A walk-through of computed design changes in a minibinder for a HIF prolyl hydroxylase

The target is a hypoxia-inducible factor-proline dioxygenase, an enzyme that helps cells sense oxygen by hydroxylating HIF. Everything below, structures and outcomes alike, comes from a structural model: the effects are plausible predictions, and none has been measured.

Target sequence: MVACYPGNGMGYVRHVDNPHGDGRCVTCIYYLNRQWDSKVHGGILQIYPEGRPVVANIDPIFDRLLLFWSDRRNPHEVKPAYATRFAITVWYFDAKERAEAKGKHQLASAQKGASPPGTQANSPT

The binder is a minibinder of 85 residues.

Starting design: QLLRLPDEIVRRIRSRRFDGLEYDVETADGRTVPVRFYRVDPDDPDSAPLVVIDFSPVTDGRTLRSLEMAELPDGSLEVRLIYAR

Backbone model:
């Protein structure tokens, strides 16, 4: 999936990619933003471990690959972006959890990798 | 149009420890990419690792067209980068 933020101050609110066991286990983000300066362009990915004030701050710089667990361990948000921000997002699935999720939810979405309500599968993280 | 690369960036990345470690990983063409592993929450040994890989030293300014990733049977992660010409 390719995500694009048009640079008008849009971001993405704090969320968890897979809060309810939809089968996604690893979030993979490859950034495509040339000459990105987060002090000017914003768009930082911030990861907020639950129960802690500590924030991991990840600049969406060109050719950076970021991997993190998709579950409730990694709540995160995208701060407002003031230049066009591109990323490729890919999710890896745990086969057992995915099979359980399919049986439980009947795969209401016909599309693989769809998130439960309240989690965007196409989140530009 | 796909890049015609030799598989110069076919790489097995083995992630066994996630505690502030950095590894230099060699690409198929012999160049080095730093792989950084750390915990977002250093006080929780079960917290998810965060892995950051900056490929710019080995892309030669080319633009990525596709990313393919596969977990290998030994638990390592293979990352294939396909560039535009």
């Amino acid at each position: 999936m390719v995500a694009c933020y048009p640079g008008n101050g849009m971001g993405y609110v704090r969320h968890v990619d897979n809060p309810h066991g939809d089968g996604r286990c690893v979030t993979c983000i490859y950034y495509l933003n040339r000459q990105w300066d987060s002090k000017v362009h914003g768009g930082i990915l911030q990861i907020y471990p639950e129960g802690r004030p500590v924030v991991a701050n990840i600049d969406p710089i060109f050719d950076r690959l970021l991997l993190f667990w998709s579950d409730r361990r990694n709540p995160h948000e995208v701060k407002p972006a003031y230049a066009t921000r591109f990323a490729i997002t890919v999710w890896y699935f745990d086969a057992k959890e995915r099979a359980e999720a399919k049986g439980k939810h009947q795969l209401a979405s016909a599309q693989k990798g769809a998130s439960p309500p309240g989690t965007q599968a196409n989140s530009p993280t | 149009q796909l890049l015609r690369l030799p598989d110069e960036i076919v790489r097995r990345i083995r992630s066994r420890r996630f505690d502030g470690l950095e590894y230099d990983v060699e690409t198929a063409d012999g160049r080095t990419v730093p792989v950084r592993f750390y915990r977002v929450d250093p006080d929780d040994p079960d917290s998810a690792p965060l892995v950051v890989i900056d490929f710019s030293p080995v892309t030669d300014g080319r633009t990525l067209r596709s990313l393919e990733m596969a977990e290998l049977p030994d638990g390592s992660l293979e990352v294939r980068l396909i560039y535009a010409r």

In the modelled complex, the binder lays its strand 4 (residues 49–54) along the target's strand at 63–69. Binder V51 and I53 pair through their backbones with target L67 and L65, and F55, just beyond, pairs with D63. Among the side chains, binder L50 reaches target I47, I58, L66 and F68, while D54 forms a salt bridge with target R64. Binder L64, M69 and L81, on the neighboring strands, cover target Y30 and C28. Binder R36 sits close to target R64, a pairing of like charges.

The V51L/D54V/A70D variant's affinity probably sinks below that of the best design so far, here the starting design. V51 pairs with target L67, D54 bridges to R64, and A70 only grazes Y92. The model gives no reliable placement for the variant, so its new contacts can't be read. One likely factor is that valine has no charge to offer R64. The starting design stays in place.

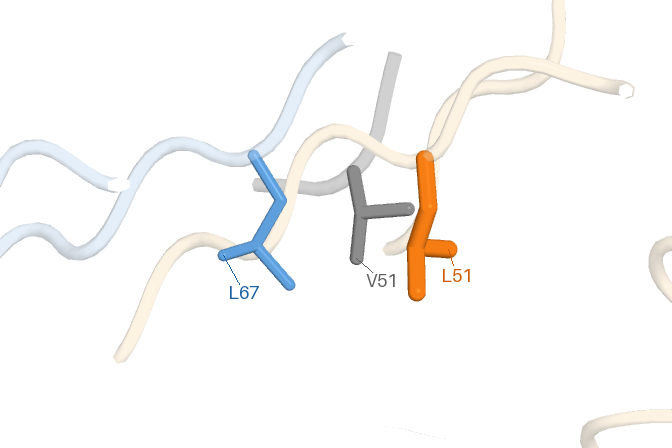
V51L on the binder, laid onto the earlier design's pose, with target L67 (old side chain gray, new one orange, target blue). Throughout, dashed lines are the polar contacts of just the one model drawn; the description keeps to bonds found in a majority of the models.

Variant D54H/S56N on the binder has a predicted affinity far below that of the best design so far. D54 again loses its salt bridge with target R64, while S56, in the loop after strand 4, starts with only slight contact to F62 and D63. The variant's pose is too uncertain to interpret. Histidine can't supply the negative charge that aspartate holds opposite R64, which may be part of the cost. Neither substitution is kept.

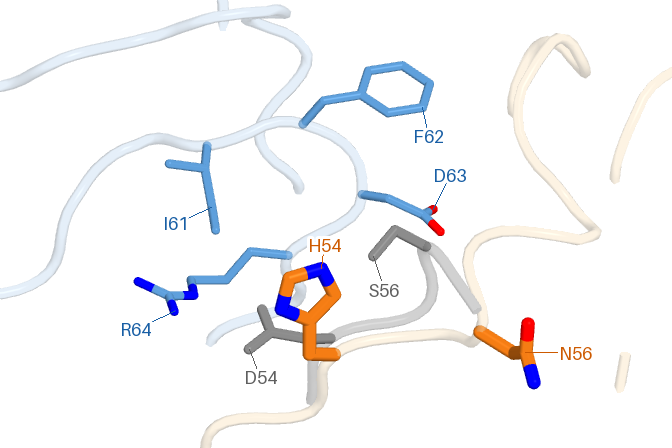
D54H and S56N on the binder, near target I61, F62, D63 and R64.

Under F18T/L50I, predicted binding to the target is better. Residue 18 lies in a loop away from the target before and after. I50 still packs on target I47 but gives up I58, L66 and F68. Elsewhere, binder Y83 gains a hydrogen bond to Y30, and F55 loses its packing there. The contacts don't explain the gain clearly, and the two substitutions can't be separated. Both are carried forward.

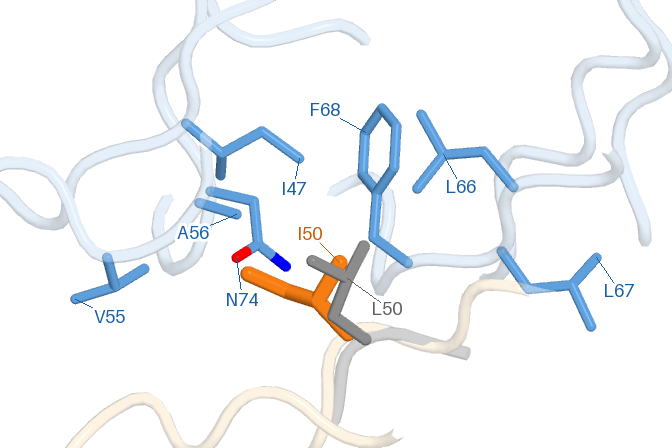
L50I on the binder, with target I47, V55, A56, L66, L67, F68 and N74.

After L21N/R36S/L77M, the binder is expected to hold on to the target more loosely than the best design so far does. L21 has no lasting contact at this stage, and neither does N21. S36 removes the positive charge near target R64, and M77 keeps the packing of L77 on Y92. Binder L2 even gains contact with W69. Nothing in these contacts accounts for the loss, and the variant is set aside.

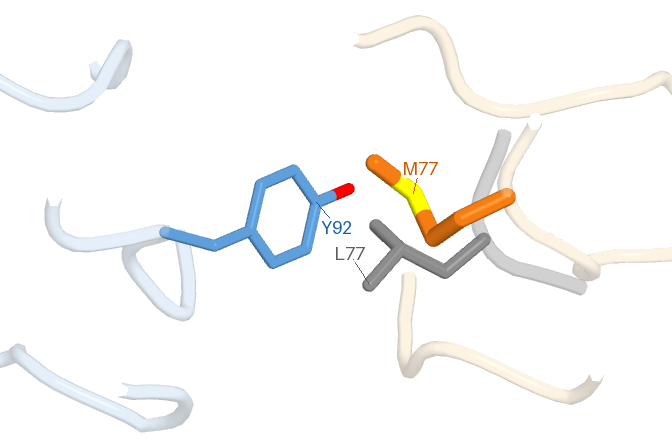
L77M on the binder, with target Y92.

Per the model, binding after R39V/S56K/L81F moves far downward relative to the best design so far. R39 doesn't touch the target, S56 grazes F62 and D63, and L81 on strand 6 packs on Y30. No trustworthy pose emerges for the variant. The bulkier phenylalanine may fit poorly against Y30, though the other two substitutions could be to blame. None is kept.

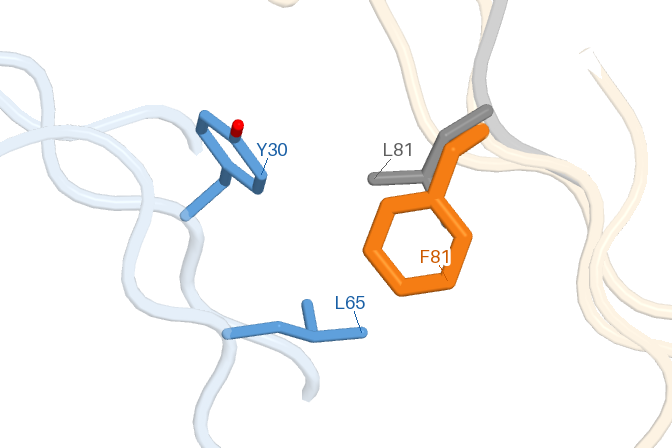
L81F on the binder, laid onto the earlier design's pose, with target Y30 and L65.

When E8V/S56E/R62F is introduced, the complex with the target is predicted to be tighter. Residues 8 and 62 make no direct contact, and E56 merely brushes D63. The changes appear nearby: binder R11 forms a salt bridge with target D63, and I13 packs on L65. In exchange, F55 loses its backbone hydrogen bond with D63, and T59 loses its contacts there. The new pairing of opposite charges may help. All three substitutions are carried forward.

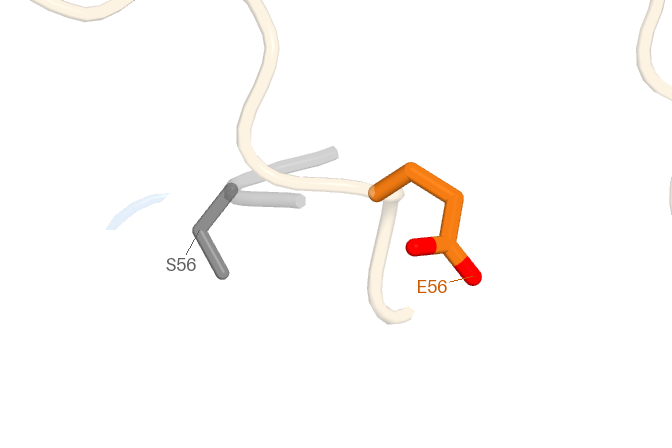
S56E on the binder, with the old binder laid onto the new pose; no target residue is close enough to be drawn.

The L5T/A28S/P49L variant's affinity probably rises above that of the best design so far. Residues 5 and 28 don't touch the target. Binder P49, at the start of strand 4, has only light contact with L67, F68 and W69, whereas L49 packs on target P49, W69 and R73, and its backbone bonds with W69 and N74. Leucine's longer greasy side chain plausibly suits this patch, though the three substitutions were tested together. All are carried forward.

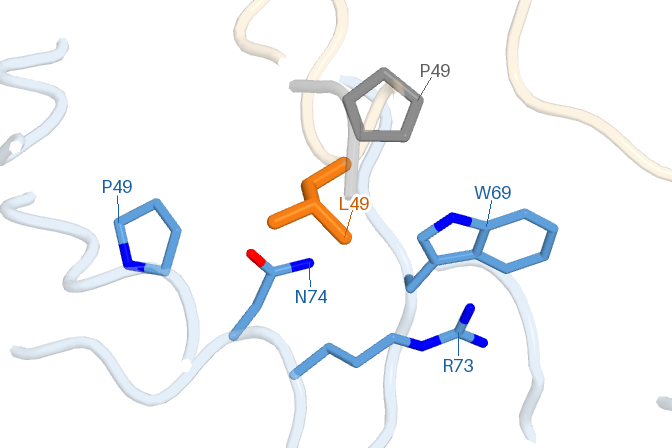
P49L on the binder, with target P49, W69, R73 and N74.

Variant R17N/R36H/D60P on the binder has a predicted affinity below that of the best design so far. Residues 17 and 60 lie in loops clear of the target. H36 no longer places a full positive charge near target R64, yet that brings no visible benefit. The one recorded loss is binder M69's packing on V26, which is too little to explain the result with confidence. The substitutions are dropped.

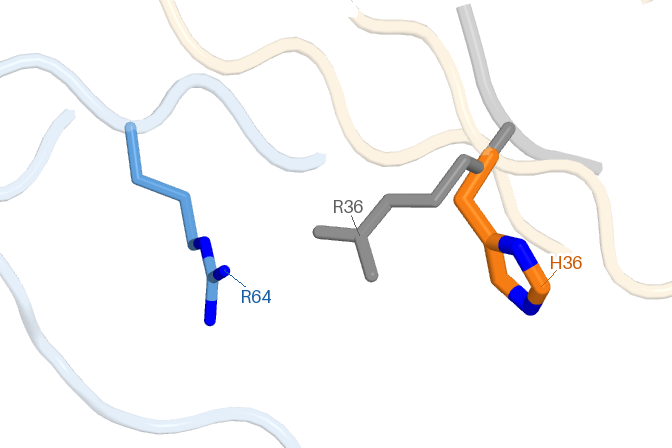
R36H on the binder, with target R64.

Under R65K/E78R, predicted binding to the target is far worse. Both residues sit on outer strands of the binder, 65 on strand 5 and 78 on strand 6, without touching the target. R65K keeps its positive charge, while E78R reverses a negative one. The model can't settle on a pose, and the contacts offer no explanation. The best design so far is unchanged.

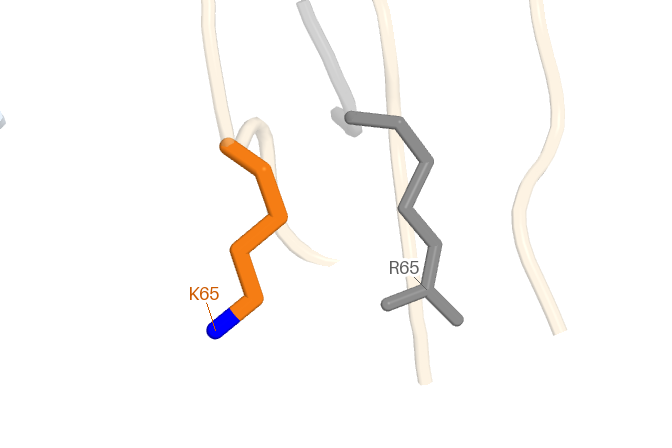
R65K on the binder; no target residue is close enough to be drawn.

After P6I/R16E/P57D, the binder is expected to hold on to the target far more loosely than the best design so far does. Residues 6 and 16 have no contact, and D57, like P57, only brushes target D63. The variant loses the R11 salt bridge with D63, I13's packing on L65 and L21's packing on V26, while binder L67 gains L65. A second negative charge beside D63 may be unwelcome. None of the three is kept.

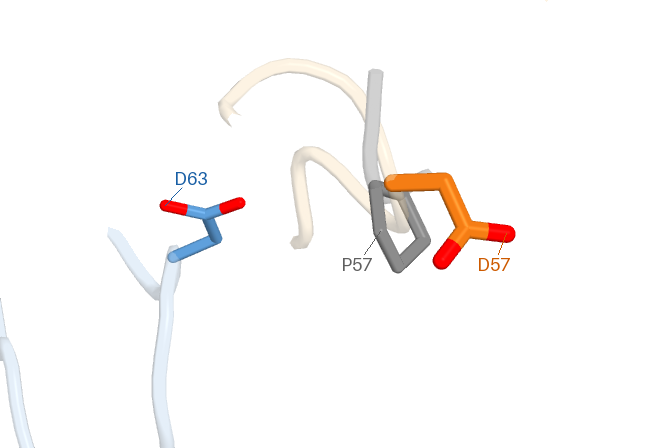
P57D on the binder, with target D63.

Per the model, binding after E26R/R65K moves far downward relative to the best design so far. Neither residue touches the target in either version. The only contact lost is the backbone hydrogen bond from binder L49 to N74, and that seems too small to explain so large a drop. The variant is set aside.

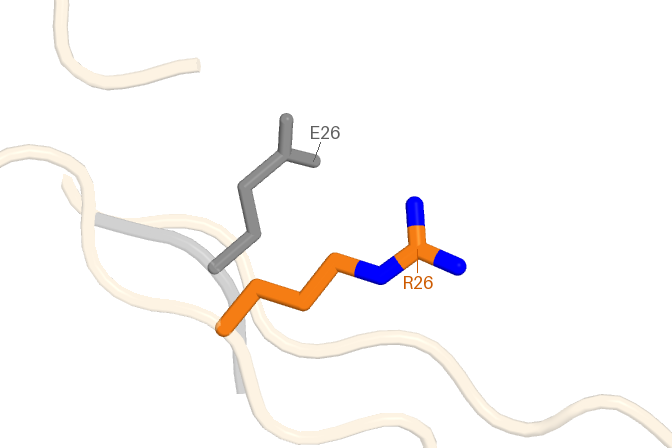
E26R on the binder; no target residue is close enough to be drawn.

When R16E/F37Y is introduced, the complex with the target is predicted to be weaker. Neither position makes direct contact. The losses fall elsewhere: the salt bridge between binder R11 and target D63, and the packing of binder L67 on I88. Losing that pair of opposite charges may contribute. Neither substitution is kept.

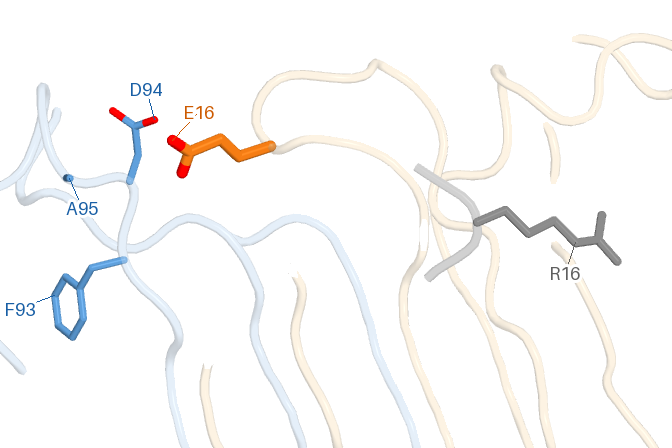
R16E on the binder, with the old binder laid onto the new pose, near target F93, D94 and A95.

The I50T/L81V variant's affinity probably sinks below that of the best design so far. I50 packs on target I47 and F68, but T50 keeps only I47. V81 still packs on Y30. The R11 salt bridge with D63 also disappears. Threonine is more polar than isoleucine, which may suit this greasy pocket less well. Both substitutions are dropped.

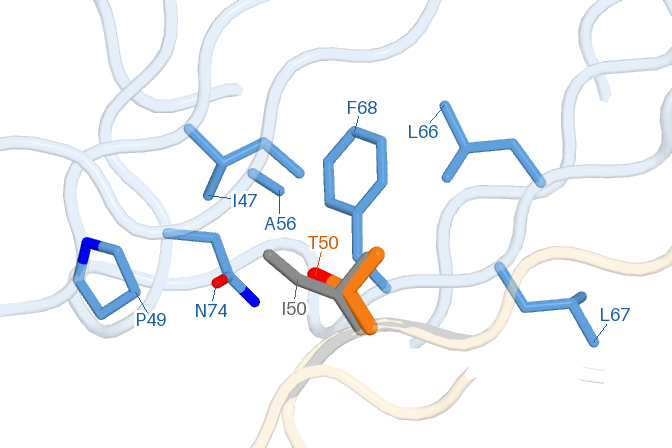
I50T on the binder, with target I47, P49, A56, L66, L67, F68 and N74.

Variant P6I/I13L/D60P on the binder has a predicted affinity far below that of the best design so far. Here the whole pose shifts. I13 packs on target L65, but L13 doesn't, and the R11 salt bridge goes along with L21's packing on V26 and F68. New hydrogen bonds from E56 and T59 to D63 don't appear to compensate for the lost greasy contact. The best design so far remains.

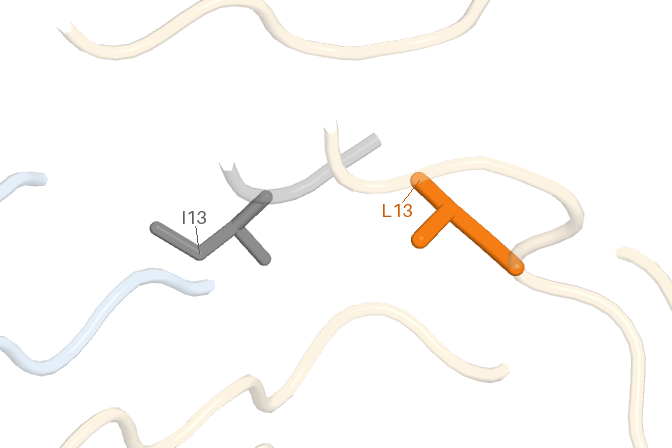
I13L on the binder, with the old binder laid onto the new pose; no target residue is close enough to be drawn.

Under L49Y/I50V/F55M, predicted binding to the target is worse. Y49 turns to target I47, P49, V54 and A56, and its side chain bonds to the backbone of A56, but L49's contacts with W69, R73 and N74 are gone. V50 loses F68, and M55 loses L65. The smaller valine may simply fill less space. The R11 salt bridge vanishes too. None of the three is kept.

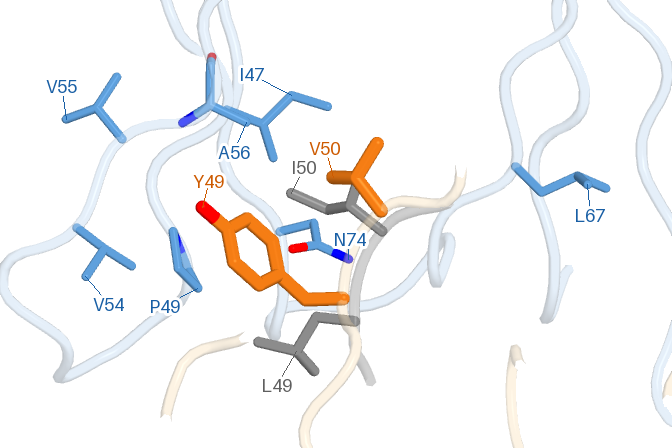
L49Y and I50V on the binder, with target I47, P49, V54, V55, A56, L67 and N74.

After Y23M/Y38V/I50N, the binder is expected to hold on to the target far more loosely than the best design so far does. M23 keeps Y23's packing on L67, but V38 loses A56, and N50 has only faint contact where I50 packed on I47 and F68. L21 also loses V26, F68 and W69, despite a new salt bridge between binder D44 and target R52. Polar asparagine probably sits poorly among greasy neighbors. The variant is dropped.

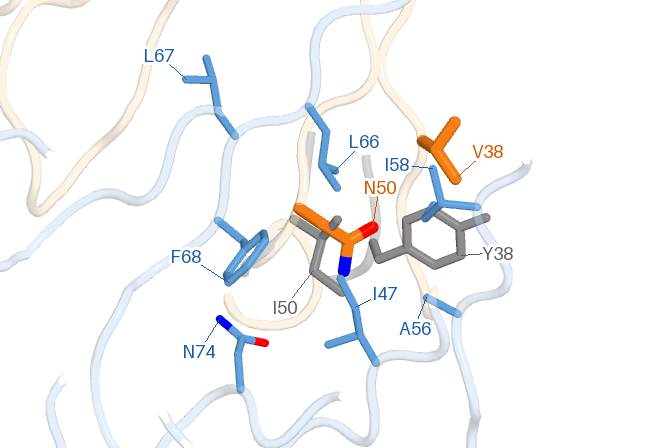
I50N and Y38V on the binder, with target I47, A56, I58, L66, L67, F68 and N74.

The overall best is therefore the design that gained L5T/A28S/P49L, on top of F18T/L50I and E8V/S56E/R62F. Its predicted binding is far better than the starting design's.

Final design: QLLRTPDVIVRRIRSRRTDGLEYDVETSDGRTVPVRFYRVDPDDPDSALIVVIDFEPVTDGFTLRSLEMAELPDGSLEVRLIYAR

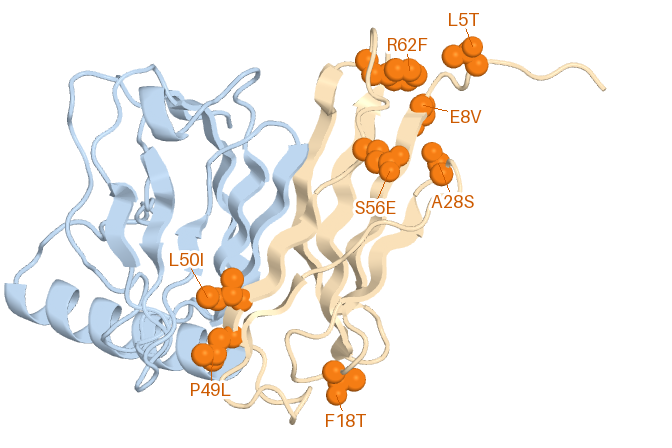
The whole final complex, with the target pale blue, the binder pale orange and the side chains that differ from the start shown as orange spheres.

What this target wants, as far as the predictions show, is a binder strand paired along residues 63–69, with greasy side chains on either side of it. At position 49 they favor leucine, which reaches W69 and R73; proline and tyrosine appear in weaker designs. At position 50 they favor isoleucine against I47 and F68, since threonine, valine and asparagine all came with losses, though always alongside other substitutions. Position 54 should stay negative opposite R64: both replacements that removed the charge fared worse, again in company. R11 opposite D63 is worth protecting, as its salt bridge is missing from several weaker variants. Greasy residues at 13, 21, 67, 69, 77 and 81 cover L65, V26, Y30, C28 and Y92, and at 81 leucine is favored over phenylalanine or valine. Two cautions remain. Removing R36's charge near R64 never accompanied a gain, and R65K came with large losses twice, even though residue 65 doesn't touch the target. Contacts alone don't tell the whole story.